Reading an antibody interface on a 4Fe-4S dicluster protein

The surface covered by this antibody Fv was a largely uncharged patch of helices and cysteine-rich loops, with a stretch of strands at one side. It belonged to a protein containing a 4Fe-4S dicluster domain, from the Terrabacteria group.

Target sequence: MAKFLVKFNVDKCKGCELCVSVCPKNILAISTTEVNAKGYHPASITDMDSCIGCASCATICPDCVISIYAE

Starting design: VH: EVQLVQSGAEVKKPGDSLKISCKGSGYTSTNVFLGWVRQKPGKGLEWMGIILLYAGGKRYSPSSLGQVSISVDKSISTAYLQWSSLKASDTAMYYCARLKVNISGHRLSRYLDYWGQGTLVTVSS VL: QSVLTQPPSVSAAPGQKVTISCSGSNSNIGKDYVSWYQQLPETAPKLLIYENNKRPSGIPDRFSGSKSGTSATLGITGLQTGDEADYYCGTMDLSSAIFVFGTGTKVTVL

All structures and outcomes here were predicted by computer, and none was measured in the laboratory. Binder residues carry H: for the heavy chain or L: for the light chain, while residues without a prefix are the target's. Numbering runs sequentially along each chain and follows no antibody scheme. Each design was made from the best one so far, called the template, and compared with it.

In the starting model, H:Asn31 of CDR-H1 hydrogen-bonded to Ser56 and the backbone of Cys54, and H:Phe33 lay against the helical residues Ser56 and Thr59. In CDR-H2, H:Leu52 and H:Ala55 met Val22, while H:Arg59 rested on Ile60 and Pro62. CDR-H3 placed H:Leu108 on Ala55 and H:Ile103 against Gly53 and the strands. From CDR-L3, L:Leu94 reached Cys64 and L:Ala97 reached Pro62.

1. The first design combined H:p.Asn31Gly, H:p.Ala55Ile and L:p.Phe99Arg, and it ranked lower than the start. Glycine removed the side chain that had bonded to Cys54 and Ser56, isoleucine added bulk beside Val22, and arginine put a charge at a CDR-L3 position with no stable target contact. The complex could not be modelled reliably, so the cause remained open.

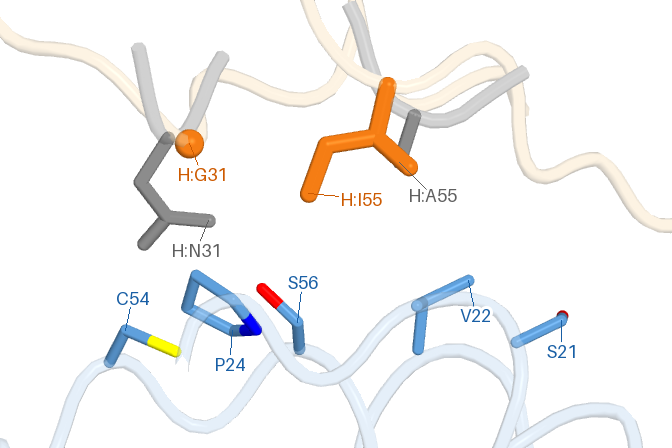
H:p.Ala55Ile and H:p.Asn31Gly, with old side chains in gray, new ones in orange and target residues, including Val22, Cys54 and Ser56, in blue. Only one of the repeated predictions is pictured each time, with dashes for its possible hydrogen bonds; the description keeps to bonds found in a majority of the models.

2. H:p.Leu52Phe and H:p.Leu53Val, neighbours in CDR-H2, came out behind in the prediction. H:Leu52 had touched Val22, whereas H:Leu53 had no lasting contact with the target. No trustworthy placement of the new side chains emerged, and neither mutation could be blamed alone.

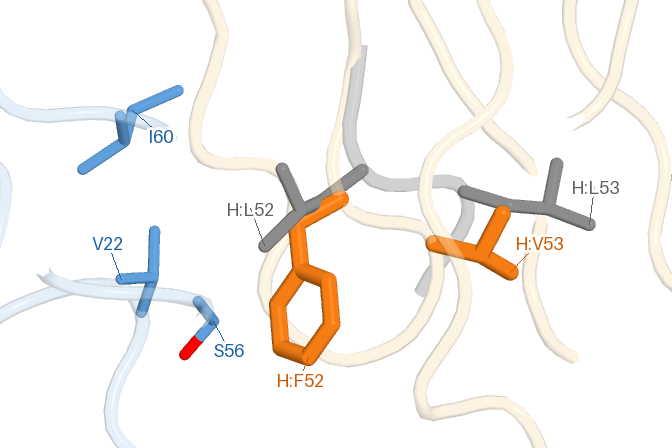
H:p.Leu52Phe and H:p.Leu53Val beside Val22, Ser56 and Ile60.

3. The single CDR-H3 mutation H:p.Arg110Thr was strongly disfavored by the calculation. The arginine had only grazed Ala58 and Thr59, yet without it the binding geometry became uncertain. Such light contacts did not explain the loss; the long, charged side chain may have supported the loop's shape.

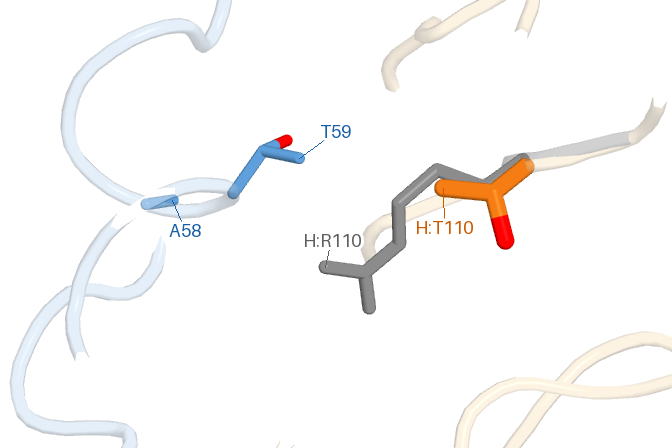
H:p.Arg110Thr, overlaid on the template's pose, with Ala58 and Thr59.

4. With H:p.Arg59Ile, H:p.Ile103Gly and L:p.Ala97Val, the modelled interaction got much weaker. H:Arg59 and L:Ala97 had shared Pro62, and H:Ile103 had covered Phe4, Gly53, Ile68, Tyr69 and Ala70. Glycine has no side chain to cover such a surface, a plausible cost, although no dependable structure was obtained to separate the effects.

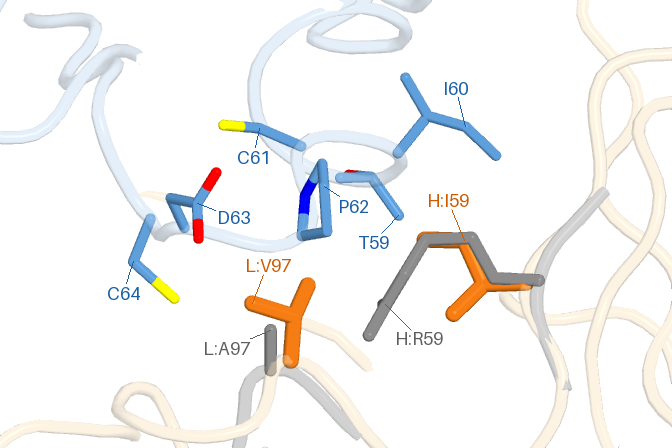
L:p.Ala97Val and H:p.Arg59Ile, overlaid on the template's pose, near Ile60, Pro62 and Cys64.

5. H:p.Gly57Ala in CDR-H2 ranked higher and became the template. Glycine had merely brushed Val22 and Ile60, while alanine settled against Ile60. Burying a methyl group on this nonpolar side chain probably outweighed the accompanying loss of contact between H:Ala55 and Val22.

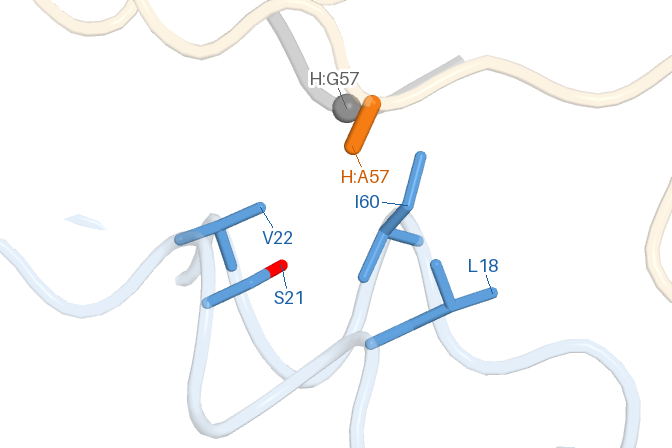
H:p.Gly57Ala with Leu18, Ser21, Val22 and Ile60.

6. A design carrying H:p.Arg59Gln, H:p.Leu99Lys and L:p.Leu94Trp fell far behind in the prediction. The original residues had lain on Ile60 and Pro62, at the edge of Thr59, and on Cys64, respectively. Their replacements could not be located with confidence. Loss of the arginine, a buried lysine in CDR-H3 and crowding by tryptophan were all possible causes.

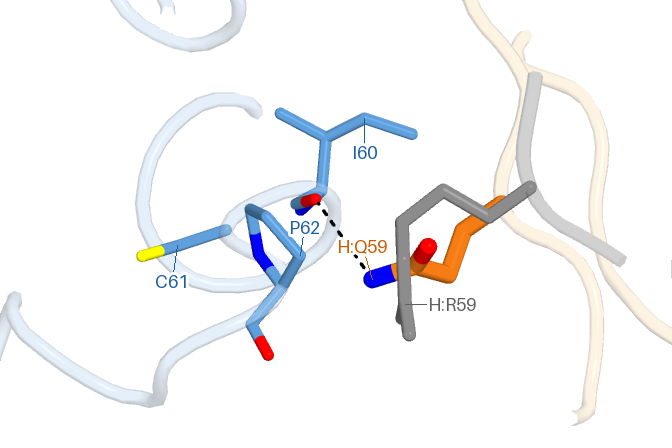
H:p.Arg59Gln beside Ile60, Cys61 and Pro62.

7. H:p.Leu52Asp ranked about level with the template, which was retained. Aspartate kept the contact with Val22. Elsewhere H:Phe33 gained Ile60 and H:Ala55 regained Val22, while H:Asn31 lost its hydrogen bond to the Cys54 backbone. These shifts may have cancelled, and in this setting the position did not require a hydrophobic residue.

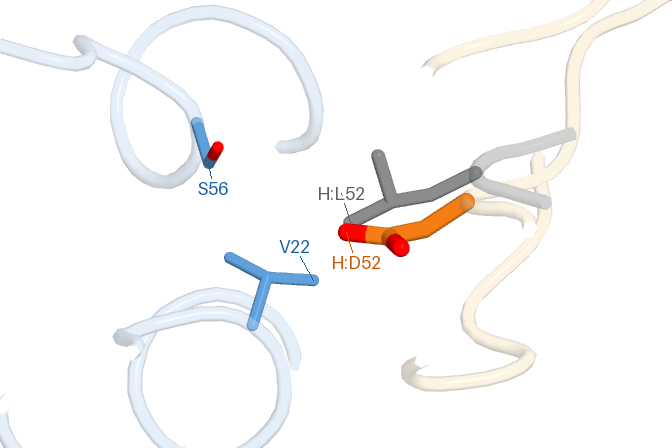
H:p.Leu52Asp next to Val22 and Ser56.

8. The calculation favored the CDR-L3 pair L:p.Met92Phe and L:p.Ile98Glu, and both were carried forward. Neither old residue had held a stable target contact. The new phenylalanine just reached Thr59 and Cys64, the glutamate made no lasting contact, and H:Arg110 stopped resting on Thr59. The contacts offered no clear explanation for the gain.

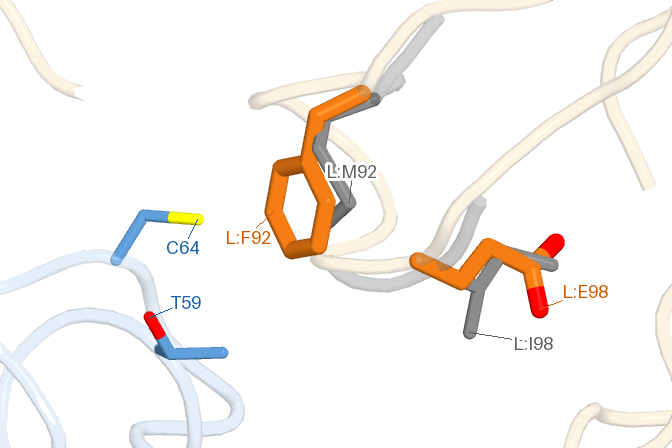
L:p.Met92Phe and L:p.Ile98Glu with Thr59 and Cys64.

9. After H:p.Leu52Phe, H:p.Leu112Phe and L:p.Phe99Trp, the modelled interaction got stronger, giving a new template. H:Phe52 stayed on Val22, and H:Phe112 in CDR-H3, like the leucine, did not engage the target. The larger ring of L:Trp99 reached Thr59, which its predecessor had not. H:Val101 also gained Thr59, and H:Phe33 and H:Ile50 gained Ile60, while H:Arg59 left Leu18 and L:Leu94 left Cys64. Closer enclosure of Thr59 and Ile60 was a likely benefit, but the credit belonged to the set.

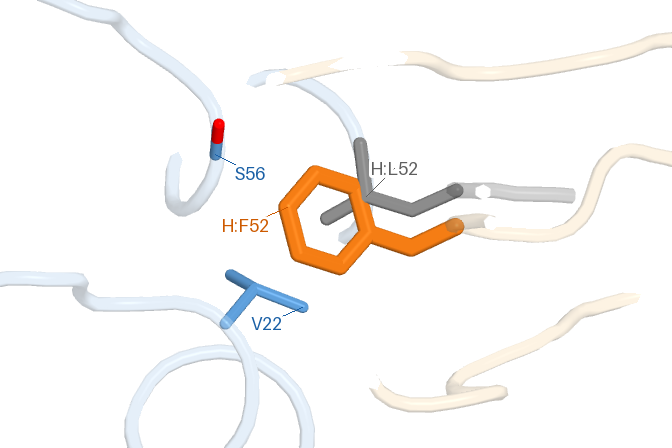
H:p.Leu52Phe beside Val22 and Ser56.

10. Together, H:p.Ala57Glu and H:p.Ile103Leu were expected to hurt badly. Glutamate extended beyond Ile60 to Leu18, Ser21 and Val22 and hydrogen-bonded to Ser21. Leucine kept Phe4 and Ile68 but exchanged Gly53 for Tyr69 and Ala70. Meanwhile H:Ile50 lost Ile60, and H:Arg59 lost its bond to the Thr59 backbone. Wider contact did not mean a better fit, perhaps because a carboxylate had to shed water among nonpolar groups.

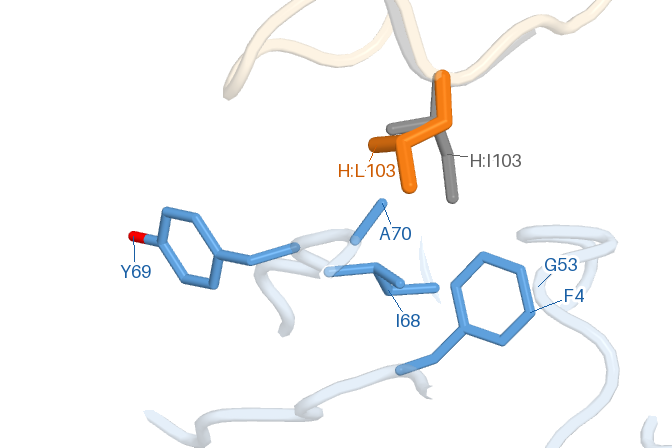
H:p.Ile103Leu among Phe4, Gly53, Ile68, Tyr69 and Ala70.

11. The combination of H:p.Phe33Tyr, H:p.Ile103Val and L:p.Ser96Arg ranked far lower. Tyrosine still covered Ser56, Thr59 and Ile60 and added a hydrogen bond to the Ser56 backbone. Valine traded Phe4 for Tyr69, and the arginine in CDR-L3 gave up serine's faint contact with Pro62. The bond from H:Arg59 to the Thr59 backbone disappeared again, which suggested a disturbed central fit without identifying the mutation responsible.

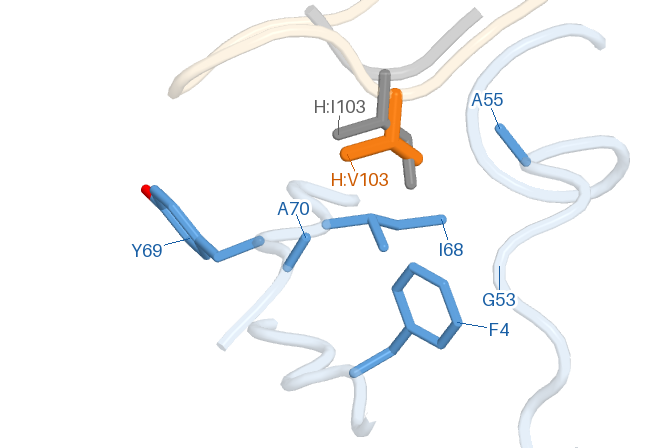
H:p.Ile103Val with Phe4, Gly53, Ile68 and Tyr69.

12. H:p.Arg59Thr, H:p.Leu99Ile and L:p.Ser96Ile made the modelled interaction far weaker. In the template, H:Arg59 bonded to the backbones of Thr59 and Ile60 and lay along Ile60, Cys61 and Pro62. Threonine retained only the Ile60 bond and the Pro62 contact. The new isoleucines lost their predecessors' light touches on Thr59 and Pro62, L:Ala97 moved from Pro62 to Cys64, and H:Ile50 gained Thr59. Arginine's reach and its ability to donate hydrogen bonds to backbone carbonyls were probably missed.

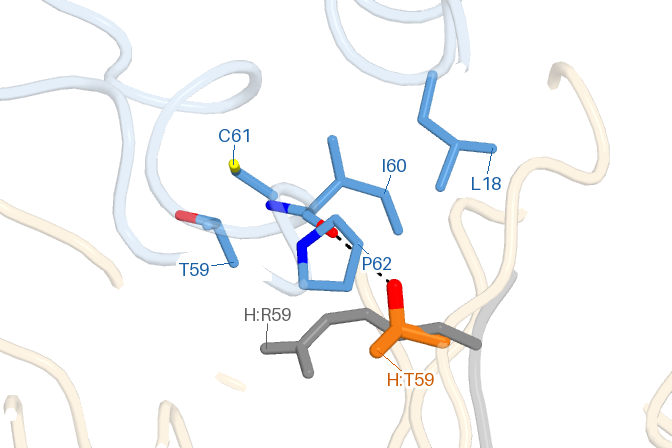
H:p.Arg59Thr near Thr59, Ile60, Cys61 and Pro62.

13. A design with H:p.Phe33Gln, H:p.Ile50Glu and H:p.Leu99Thr was heavily disfavored by the calculation. H:Phe33 had covered Ser56, Thr59 and Ile60, H:Ile50 of CDR-H2 had met Ile60, and H:Leu99 had skimmed Thr59. No reliable complex resulted. Making this nonpolar lining polar presumably removed much of the benefit of burying it.

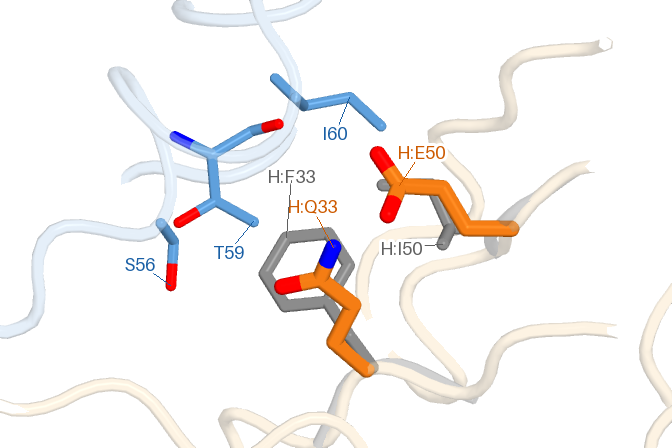
H:p.Phe33Gln and H:p.Ile50Glu, overlaid on the template's pose, with Ser56, Thr59 and Ile60.

14. H:p.His106Tyr in CDR-H3 left the ranking essentially unchanged, and the template stayed. Histidine had made only glancing contact with Tyr69, whereas tyrosine lay against it. Aromatic rings often pair well, but this fuller contact on the strands brought no evident advantage alone.

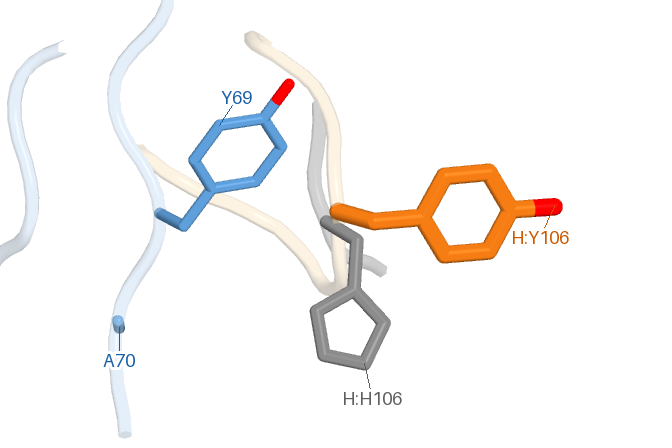
H:p.His106Tyr next to Tyr69 and Ala70.

15. H:p.His106Tyr, now joined by H:p.Leu34Ile in CDR-H1 and H:p.Tyr54Asn in CDR-H2, came out ahead in the prediction, and all three entered the template. H:Tyr106 again met Tyr69, and H:Ala55 gained Ser21. The other mutated positions had no stable target contact before or after. Since the tyrosine alone had been neutral, one or both companions seemed to matter, possibly by adjusting the loops.

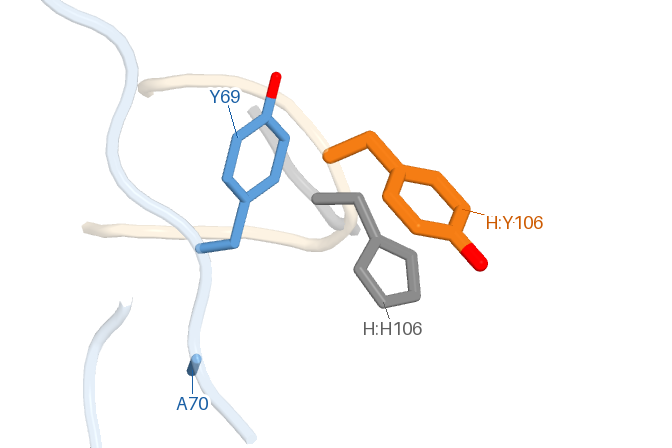
H:p.His106Tyr shown with Tyr69 and Ala70.

16. The design bearing H:p.Phe52Asp, L:p.Lys54Gln and L:p.Trp99Tyr ranked much lower. Aspartate kept Val22 but lost Ser56, tyrosine lacked tryptophan's contact with Thr59, and the CDR-L2 position remained outside the interface. H:Asn31 gained Cys54, and H:Ala55 moved from Ser21 to Val22. Because aspartate had been tolerated in design 7, loss of the tryptophan was a reasonable suspect, although here aspartate replaced a ring in a different template.

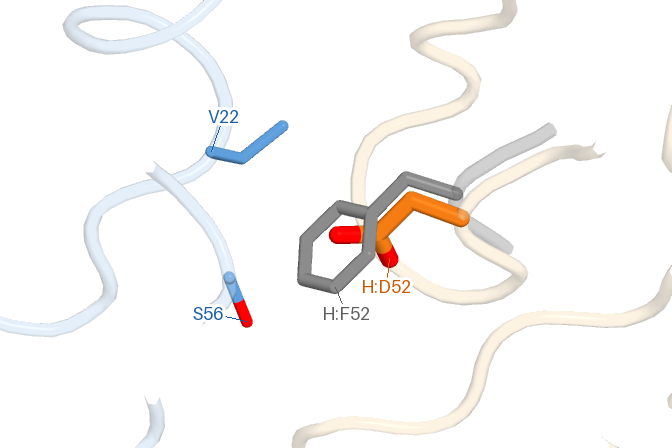
H:p.Phe52Asp beside Val22 and Ser56.

17. H:p.Asn31Lys, H:p.Phe33Ala and H:p.Val101Ala were jointly expected to hurt a great deal. Lysine reached Cys54, where the template's asparagine had only brushed Pro24. H:Ala33 lost the ring's hold on Ser56, Thr59 and Ile60, and H:Ala101 in CDR-H3 merely grazed Cys54, Ala55 and Thr59. H:Phe52 gained Thr59 and Ile60, and H:Leu99 gained Thr59, but they apparently could not replace the missing bulk.

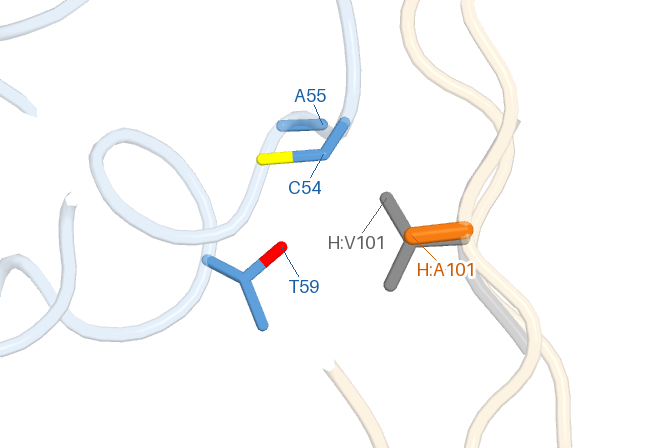
H:p.Val101Ala with Cys54, Ala55 and Thr59.

18. On its own, H:p.Phe33Arg came out far behind in the prediction. Arginine exchanged the ring's packing on Ser56, Thr59 and Ile60 for hydrogen bonds to Ser56 and the Cys54 backbone. The binder shifted, separating H:Ala55 from Ser21 and H:Ala57 from Ile60. This isolated mutation gave the clearest sign that nonpolar cover mattered more here than added hydrogen bonds.

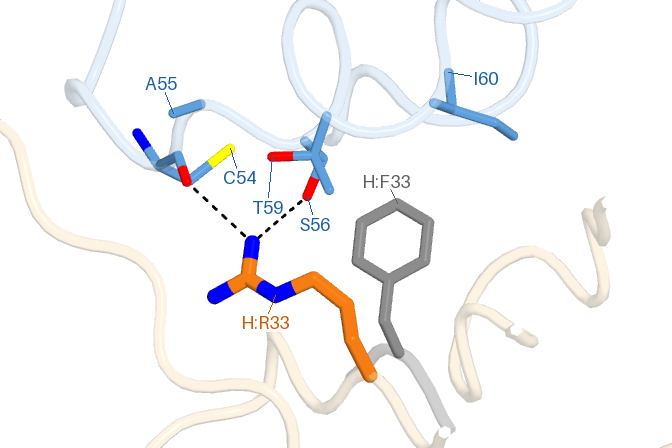
H:p.Phe33Arg among Cys54, Ser56, Thr59 and Ile60.

Design 15 was the best overall, ranking far higher than the start with a confidently predicted interface. It carried H:p.Leu34Ile, H:p.Leu52Phe, H:p.Tyr54Asn, H:p.Gly57Ala, H:p.His106Tyr, H:p.Leu112Phe, L:p.Met92Phe, L:p.Ile98Glu and L:p.Phe99Trp.

Final design: VH: EVQLVQSGAEVKKPGDSLKISCKGSGYTSTNVFIGWVRQKPGKGLEWMGIIFLNAGAKRYSPSSLGQVSISVDKSISTAYLQWSSLKASDTAMYYCARLKVNISGYRLSRYFDYWGQGTLVTVSS VL: QSVLTQPPSVSAAPGQKVTISCSGSNSNIGKDYVSWYQQLPETAPKLLIYENNKRPSGIPDRFSGSKSGTSATLGITGLQTGDEADYYCGTFDLSSAEWVFGTGTKVTVL

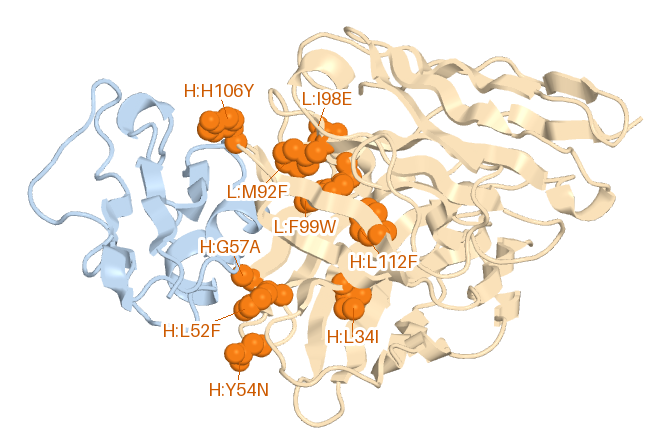
The final complex, with the target in pale blue, the binder in pale orange and side chains that differ from the start as orange spheres.

The predictions favored a binder that enclosed Ser56, Thr59 and Ile60 in nonpolar side chains. Phenylalanine was the preferred residue at H:33, with L:Trp99 and H:Val101 on Thr59, and H:Ile50 and the small H:Ala57 on Ile60. Beside them, the long H:Arg59 supplied backbone hydrogen bonds and shared Pro62 with L:Ala97. Around this centre, the favored design had a branched H:Ile103 against Phe4, Gly53 and Ile68, H:Leu108 on Ala55, and the rings of H:Phe52, H:Tyr106 and L:Phe92 on Val22, Tyr69 and Cys64. Single mutations supported H:Phe33, H:Ala57 and H:Arg110, the last despite its slight contact, and suggested some freedom at H:52 and H:106. The other preferences rested on grouped mutations or modelled contacts alone.

The calculation disfavored designs that shrank the central nonpolar lining or made it polar, placed glutamate at H:57, or replaced H:Arg59, H:Ile103 or H:Arg110. New hydrogen bonds did not rescue designs in which the existing fit around Thr59 and Ile60 was disturbed.